Client: The site is a helical surface where greasy side chains lie among charged and polar ones. How does a small binder cover the greasy parts while accommodating the charges? The target is a DNA-directed DNA polymerase from Eubacteriales, possibly just one domain.

Target sequence: MFKWIKKSFALNDVIIDNSQIMYFIEQEGYRDKSSEKTLSDLENEINKISSFVGKGNNVTNDVIDKLSQKKVENDIFKLIDYIGEQNASNAMKILNDMIQEGESVLGIFSMIARQFKIIMQVRQLQLDGYSTKLIADKLKMHQFVVGKALKQTKNFSDDIIVEILNYILESDYKIKTGLIRDTLAVEMLVSRYCKREAI

Starting minibinder: SDERRRRRRRLEIRALSLVWSSPSPEEVIAILRELSGPDGFSPEAVEAIEAAFREARRADEESGDIIAYIRLFRLVQRLLDEALS

Consultant: The starting binder uses mainly helices 1 and 4 to cover target residues such as Met120, Val162, Leu165 and Leu169, with salt bridges to Arg114 and Asp159. Here, residues numbered above 100 are the target's, and the rest are the binder's. All structures and outcomes are computed, with predicted complexes judged at their interface, and none is measured.

Client: What does p.Ile13Val/p.Ser17Ala/p.Ser21Met do in helix 1?

Consultant: It comes out ahead of the start in the prediction and becomes the current lead. Val13 keeps the contact with target Asp158 and adds Met120, which Ala17 also rests against. Where Ser21 only grazed Gln121, Met21 reaches Gln121, Leu125 and Leu139. Better nonpolar coverage probably helps, though no single mutation can take the credit.

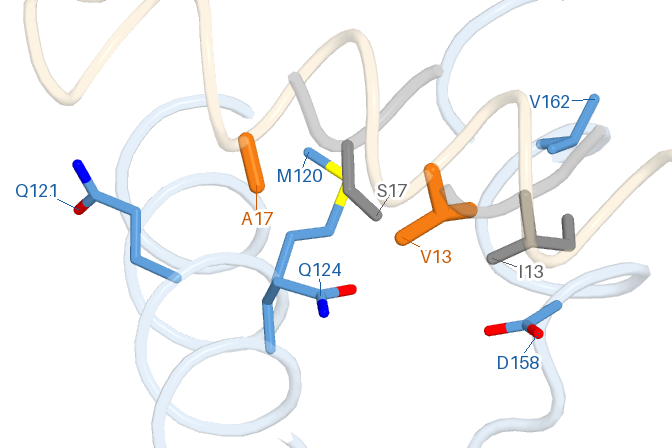
p.Ile13Val/p.Ser17Ala near target Met120, Gln124 and Asp158, with old side chains gray, new ones orange and target residues blue. Here and below, any dashes link polar atoms that lie close in one sampled model; some don't hold up in repeat predictions, and the text doesn't count them.

Client: And p.Gly64Asn/p.Ile67Ala/p.Phe73Ile?

Consultant: The prediction puts it far behind, with no reliable pose. In the lead, the backbone of loop residue Gly64 hydrogen-bonds to target Arg114, while Ile67 and Phe73 in helix 4 touch Asp172 and Val162. Any of the three could matter.

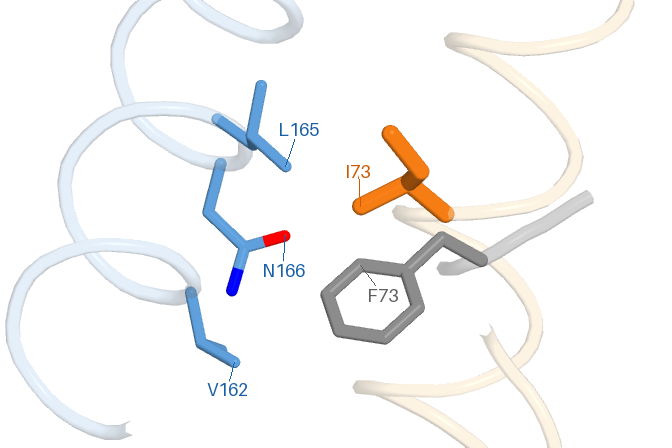
p.Phe73Ile laid onto the earlier pose, near target Val162, Leu165 and Asn166.

Client: How about p.Arg6Leu/p.Trp20Leu/p.Phe73Trp?

Consultant: This mutant also falls far behind. Position 6 loses its faint contact with target Asp158, and Leu20 keeps Met120 but lets go of Lys117. Trp73 adds Asn166 to Val162, yet helix 1 loses the Arg5 salt bridge to Asp159. The larger ring may shift how the binder sits.

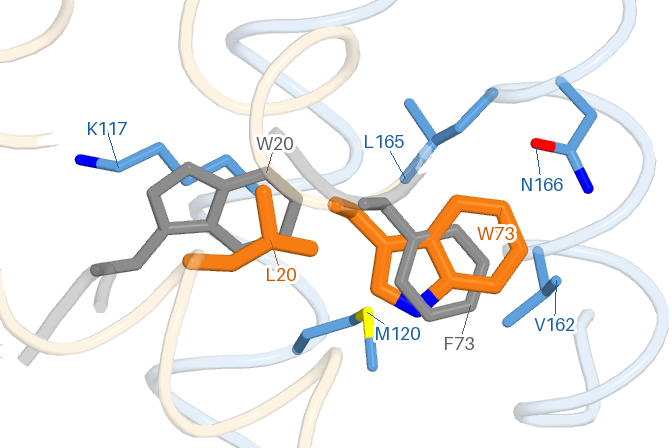
p.Trp20Leu/p.Phe73Trp near target Lys117, Met120, Val162 and Asn166, with the old binder laid onto the new pose.

Client: What happens with p.Leu18Arg/p.Ile66Met?

Consultant: It comes out ahead, and both mutations are kept. Like Ile66, Met66 lies against target Ser110, Ala113, Arg114 and Lys117, but it adds a backbone hydrogen bond to Ser110. Binder Asp60 also forms a salt bridge with Arg114. Flexible methionine may settle more easily here. Position 18 has no steady target contact before or after, so its part is unclear.

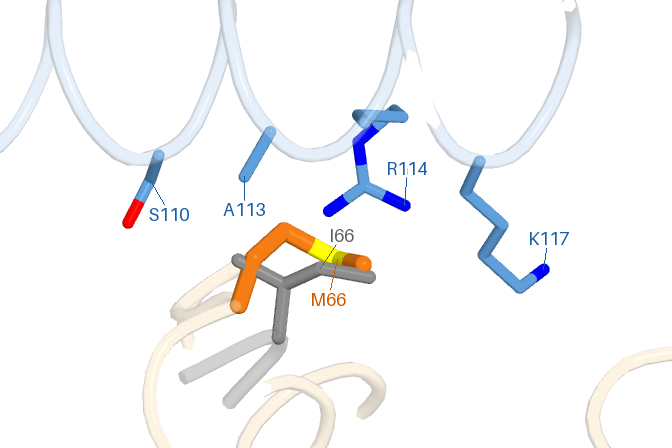
p.Ile66Met beside target Ser110, Ala113, Arg114 and Lys117.

Client: Where does p.Arg9His/p.Ala17Asn land?

Consultant: Behind the current lead. His9 replaces a salt bridge to target Asp159 with a hydrogen bond and loses Val162. Asn17 hydrogen-bonds to Gln124 but gives up Met120. The new polar contacts may not repay the lost nonpolar ones.

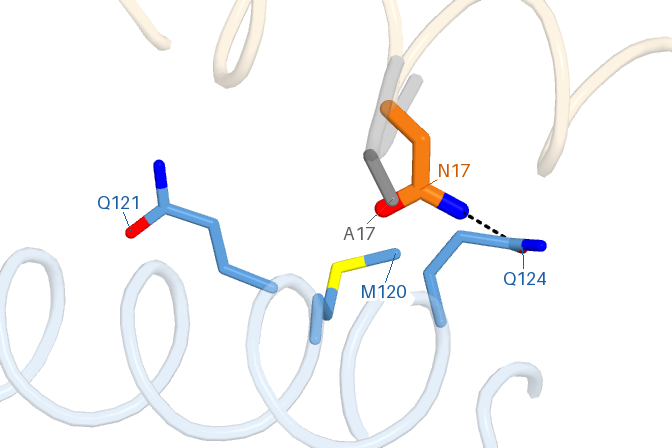
p.Ala17Asn near target Met120, Gln121 and Gln124.

Client: And p.Arg9Asn/p.Trp20Ala?

Consultant: This one moves ahead in the prediction and becomes the lead. Asn9 also trades the salt bridge for a hydrogen bond to target Asp159, but retains Val162 and adds Asp158. Ala20 leaves Met120, keeps Lys117 and gains Gln121, including a backbone hydrogen bond. Binder Tyr69 now meets Lys117 too. Smaller side chains may let helix 1 sit closer.

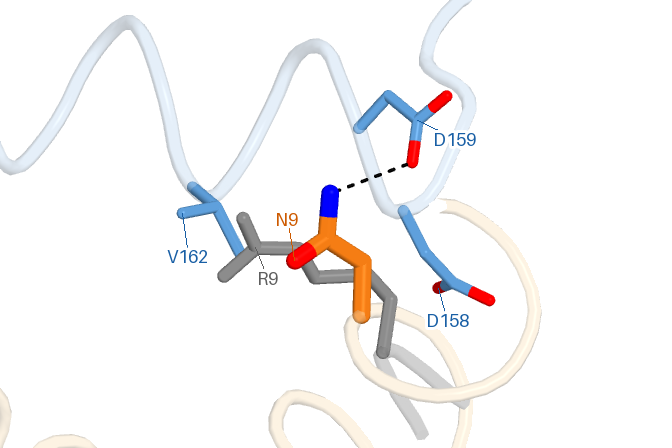
p.Arg9Asn near target Asp158, Asp159 and Val162.

Client: What about p.Gly64Gln/p.Ile70Trp?

Consultant: It trails by a wide margin and has no trustworthy pose. Ile70 sits among target Ala113, Leu165, Ile168 and Leu169, where tryptophan may be too bulky. Replacing Gly64 could also disturb the loop's backbone bond to Arg114.

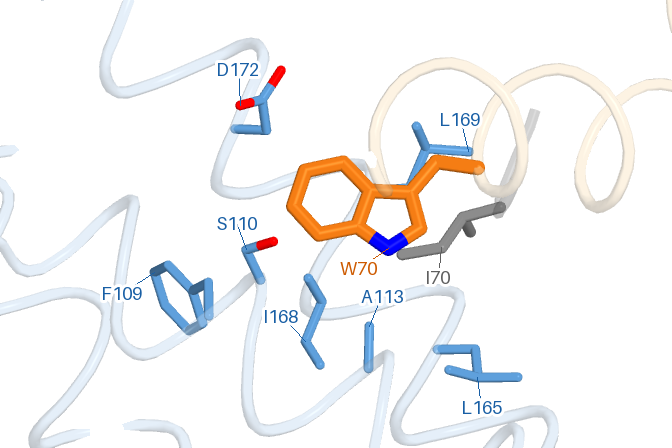
p.Ile70Trp near target Ala113, Leu165, Ile168 and Leu169.

Client: How does p.Ala17Met/p.Gly64Lys fare?

Consultant: It comes out behind. Met17 keeps target Met120 but swaps Gln124 for Asp158, and binder Asn9 loses its hold on Asp159. Lys64 only brushes Ser110 and Arg114, without glycine's backbone bond. Glycine may allow a turn that other residues adopt less readily, and lysine brings a like charge near Arg114.

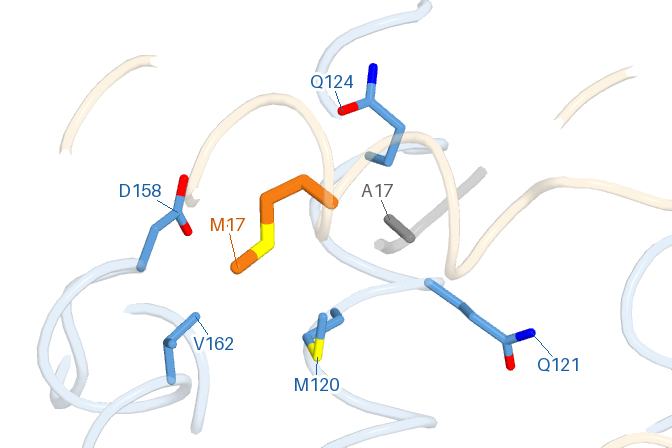
p.Ala17Met near target Met120, Gln124 and Asp158.

Client: And p.Arg14Lys/p.Met66Glu/p.Phe73Leu?

Consultant: That mutant ends up far behind. Glu66 gains salt bridges to target Arg114 and Lys117, but loses methionine's packing against Ser110, Ala113 and Lys117, and the Asp60 bridge to Arg114 disappears. Lys14 touches Gln124 without arginine's hydrogen bond, and Leu73 hardly reaches Met120, which Phe73 covered. Matching charges apparently cannot offset these losses.

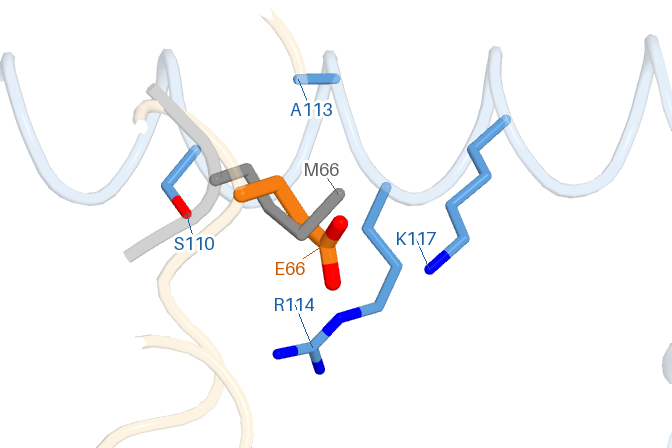
p.Met66Glu beside target Ser110, Ala113, Arg114 and Lys117.

Client: What comes of p.Leu16Phe/p.Ile70Val?

Consultant: It comes out ahead in the prediction, so both carry forward. Phe16 covers target Met120, as leucine did. Val70 keeps Leu165 and Leu169 while releasing Ala113 and Ile168. Meanwhile, binder Phe73 gains Val162 and Leu165, and Gly64 adds a backbone bond to Ser110. A smaller residue at 70 may let its neighbors settle in, though Phe16 could contribute as well.

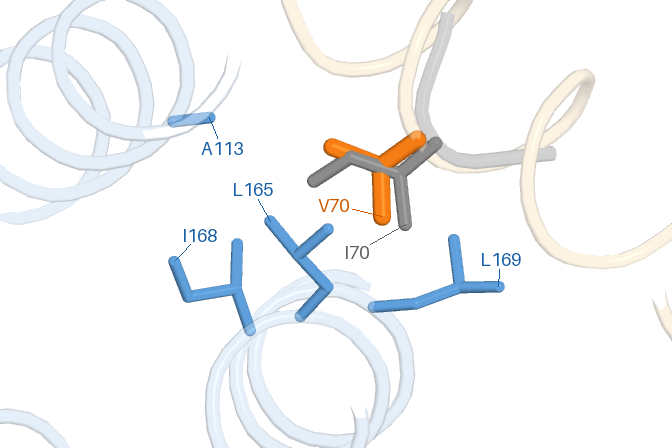
p.Ile70Val near target Ala113, Leu165, Ile168 and Leu169.

Client: What about p.Glu12Val/p.Ser85Gly?

Consultant: It is about level, and the lead stays. Neither position, in helix 1 or at the chain's end, steadily touches the target before or after. Elsewhere, binder Gln77 gains a hydrogen bond to Asn166 while Arg71 loses its salt bridge to Asp172.

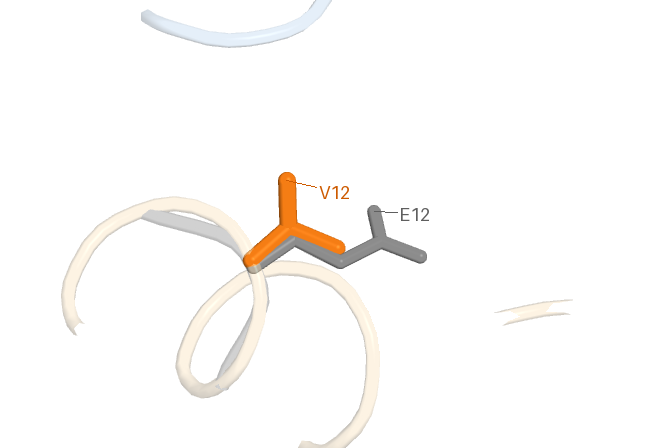
p.Glu12Val, with no target residue close enough to draw.

Client: And p.Arg14Pro/p.Tyr69Phe?

Consultant: The prediction places it far behind. Pro14 has only a glancing contact with target Gln124, where arginine rested, while Phe69 keeps Lys117 and adds Met120. Those contacts hardly explain the drop. Proline lacks a backbone NH and may distort helix 1.

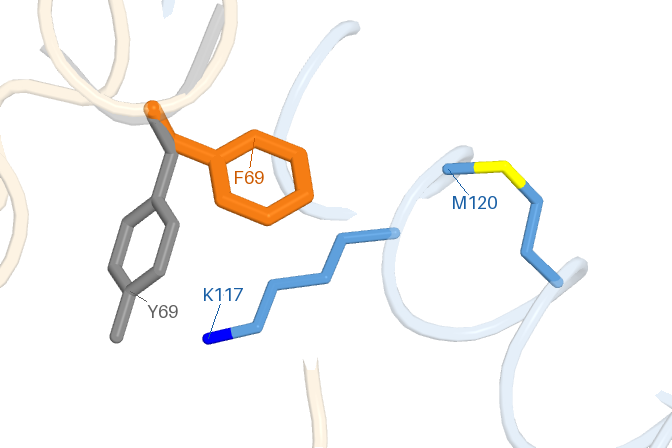
p.Tyr69Phe near target Lys117 and Met120.

Client: How does p.Arg14Phe/p.Met66Lys compare?

Consultant: It lags far behind, without a dependable pose. Phe14 replaces the arginine against target Gln124, and Lys66 puts a positive charge where methionine lay against Arg114 and Lys117. Repulsion there is a plausible cause.

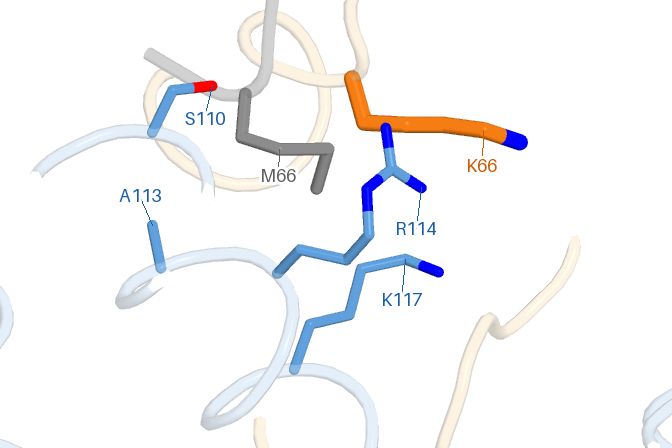
p.Met66Lys laid onto the earlier pose, near target Ser110, Arg114 and Lys117.

Client: What does p.Arg71Gln/p.Phe73Tyr do in helix 4?

Consultant: It comes out far behind. Gln71 touches target Leu169 and avoids arginine's like charge near Lys176, but forfeits the salt bridge to Asp172. Tyr73 only skims Val162 and Leu165, where phenylalanine nestled. Since that bridge also vanishes in a level mutant, I suspect the added hydroxyl suits this greasy patch poorly.

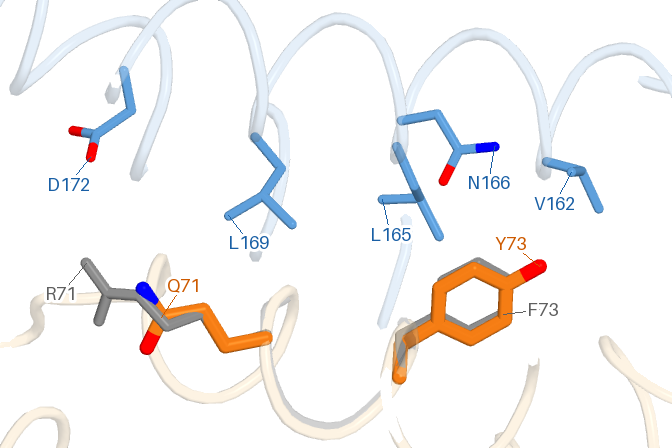
p.Arg71Gln/p.Phe73Tyr near target Val162, Leu165, Leu169 and Asp172.

Client: And p.Asp65Gln/p.Phe73Ser?

Consultant: Far behind again, and its placement is uncertain. Asp65, in the loop, scarcely touches target Ser110 in the lead. The likelier cause is that small, polar serine cannot cover Val162 and Leu165 as Phe73 does.

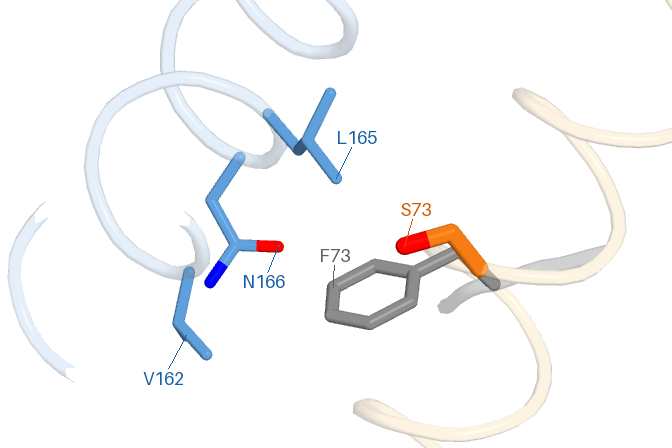
p.Phe73Ser laid onto the earlier pose, near target Val162, Leu165 and Asn166.

Client: What happens with p.Arg6Thr/p.Arg14Tyr?

Consultant: The prediction is essentially unchanged, so neither is adopted. Thr6 replaces the salt bridge to target Asp159 with a hydrogen bond, and Tyr14 rests on Gln124 as arginine did. Binder Phe73 shifts from Val162 and Leu165 to Met120, while Phe16 picks up Leu165. Neither arginine seems essential.

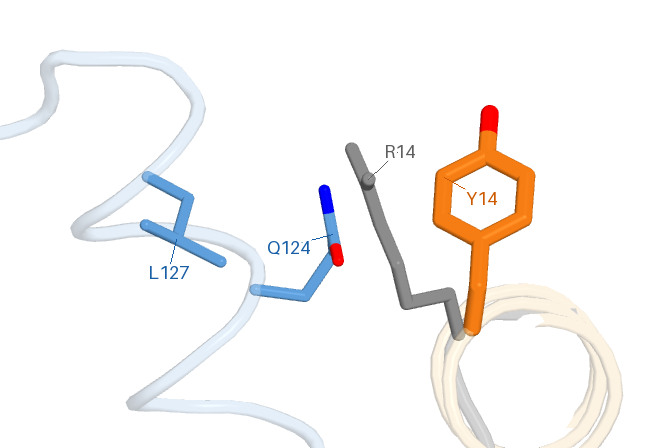
p.Arg14Tyr near target Gln124 and Leu127.

Client: And p.Val70Thr/p.Phe73Leu?

Consultant: It falls far behind. Thr70 is about valine's size but polar, and it keeps target Leu165 while losing Leu169. Leu73 loses Val162 and only grazes Met120 and Leu165. Both changes probably thin the nonpolar cover from helix 4.

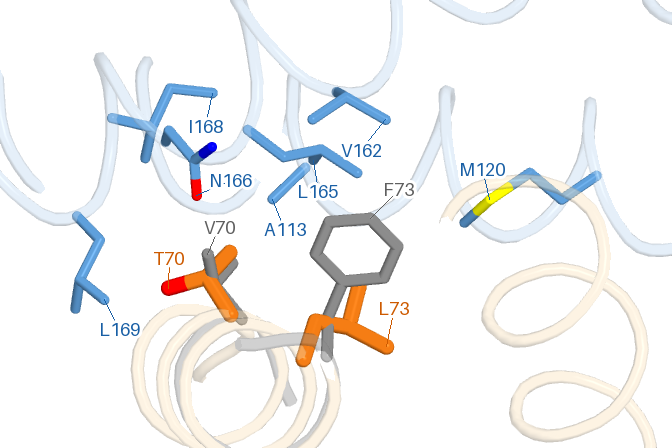
p.Val70Thr/p.Phe73Leu near target Met120, Val162, Leu165 and Leu169.

Client: Which design is best overall?

Consultant: The lead that emerges from p.Leu16Phe/p.Ile70Val, which also carries p.Arg9Asn/p.Ile13Val/p.Ser17Ala/p.Leu18Arg/p.Trp20Ala/p.Ser21Met/p.Ile66Met. It comes out far ahead of the start, with a confidently predicted interface.

Final sequence: SDERRRRRNRLEVRAFARVAMSPSPEEVIAILRELSGPDGFSPEAVEAIEAAFREARRADEESGDMIAYVRLFRLVQRLLDEALS

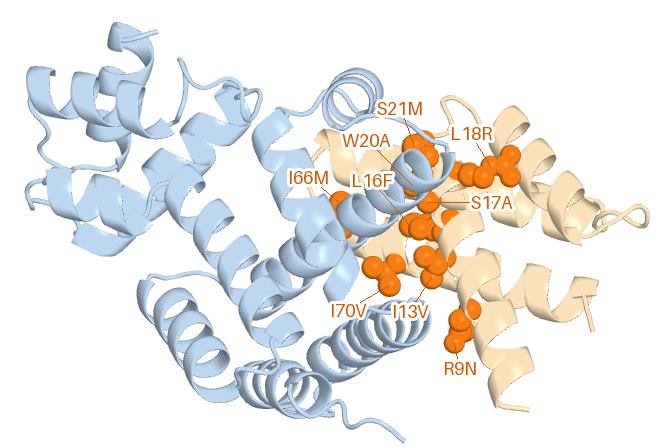
The whole final complex, with the target pale blue, the binder pale orange and side chains that differ from the start as orange spheres.

Client: So what does this target want from a binder?

Consultant: The predictions favor close nonpolar coverage with polar contacts around it, although the mutations come in groups, so individual roles are inferred. In helix 1, they favor compact Val13 and Ala17 with Phe16 around target Met120, small Ala20 by Lys117 and Gln121, and long Met21 reaching Leu125 and Leu139. Asn9 supplies a hydrogen bond to Asp159.

In the loop and helix 4, they favor Gly64 for backbone bonds to target Ser110 and Arg114, uncharged Met66 against Arg114 and Lys117, and Val70 and Phe73 over Val162, Leu165 and Leu169. Binder Arg6, Asp60 and Arg71 add salt bridges to Asp159, Arg114 and Asp172.

Every mutant that replaces Gly64 or Phe73 comes out behind. The predictions also argue against either charge at 66, a bulky or polar residue at 70, enlarging Ala17, proline within helix 1, and giving up packing to gain a salt bridge.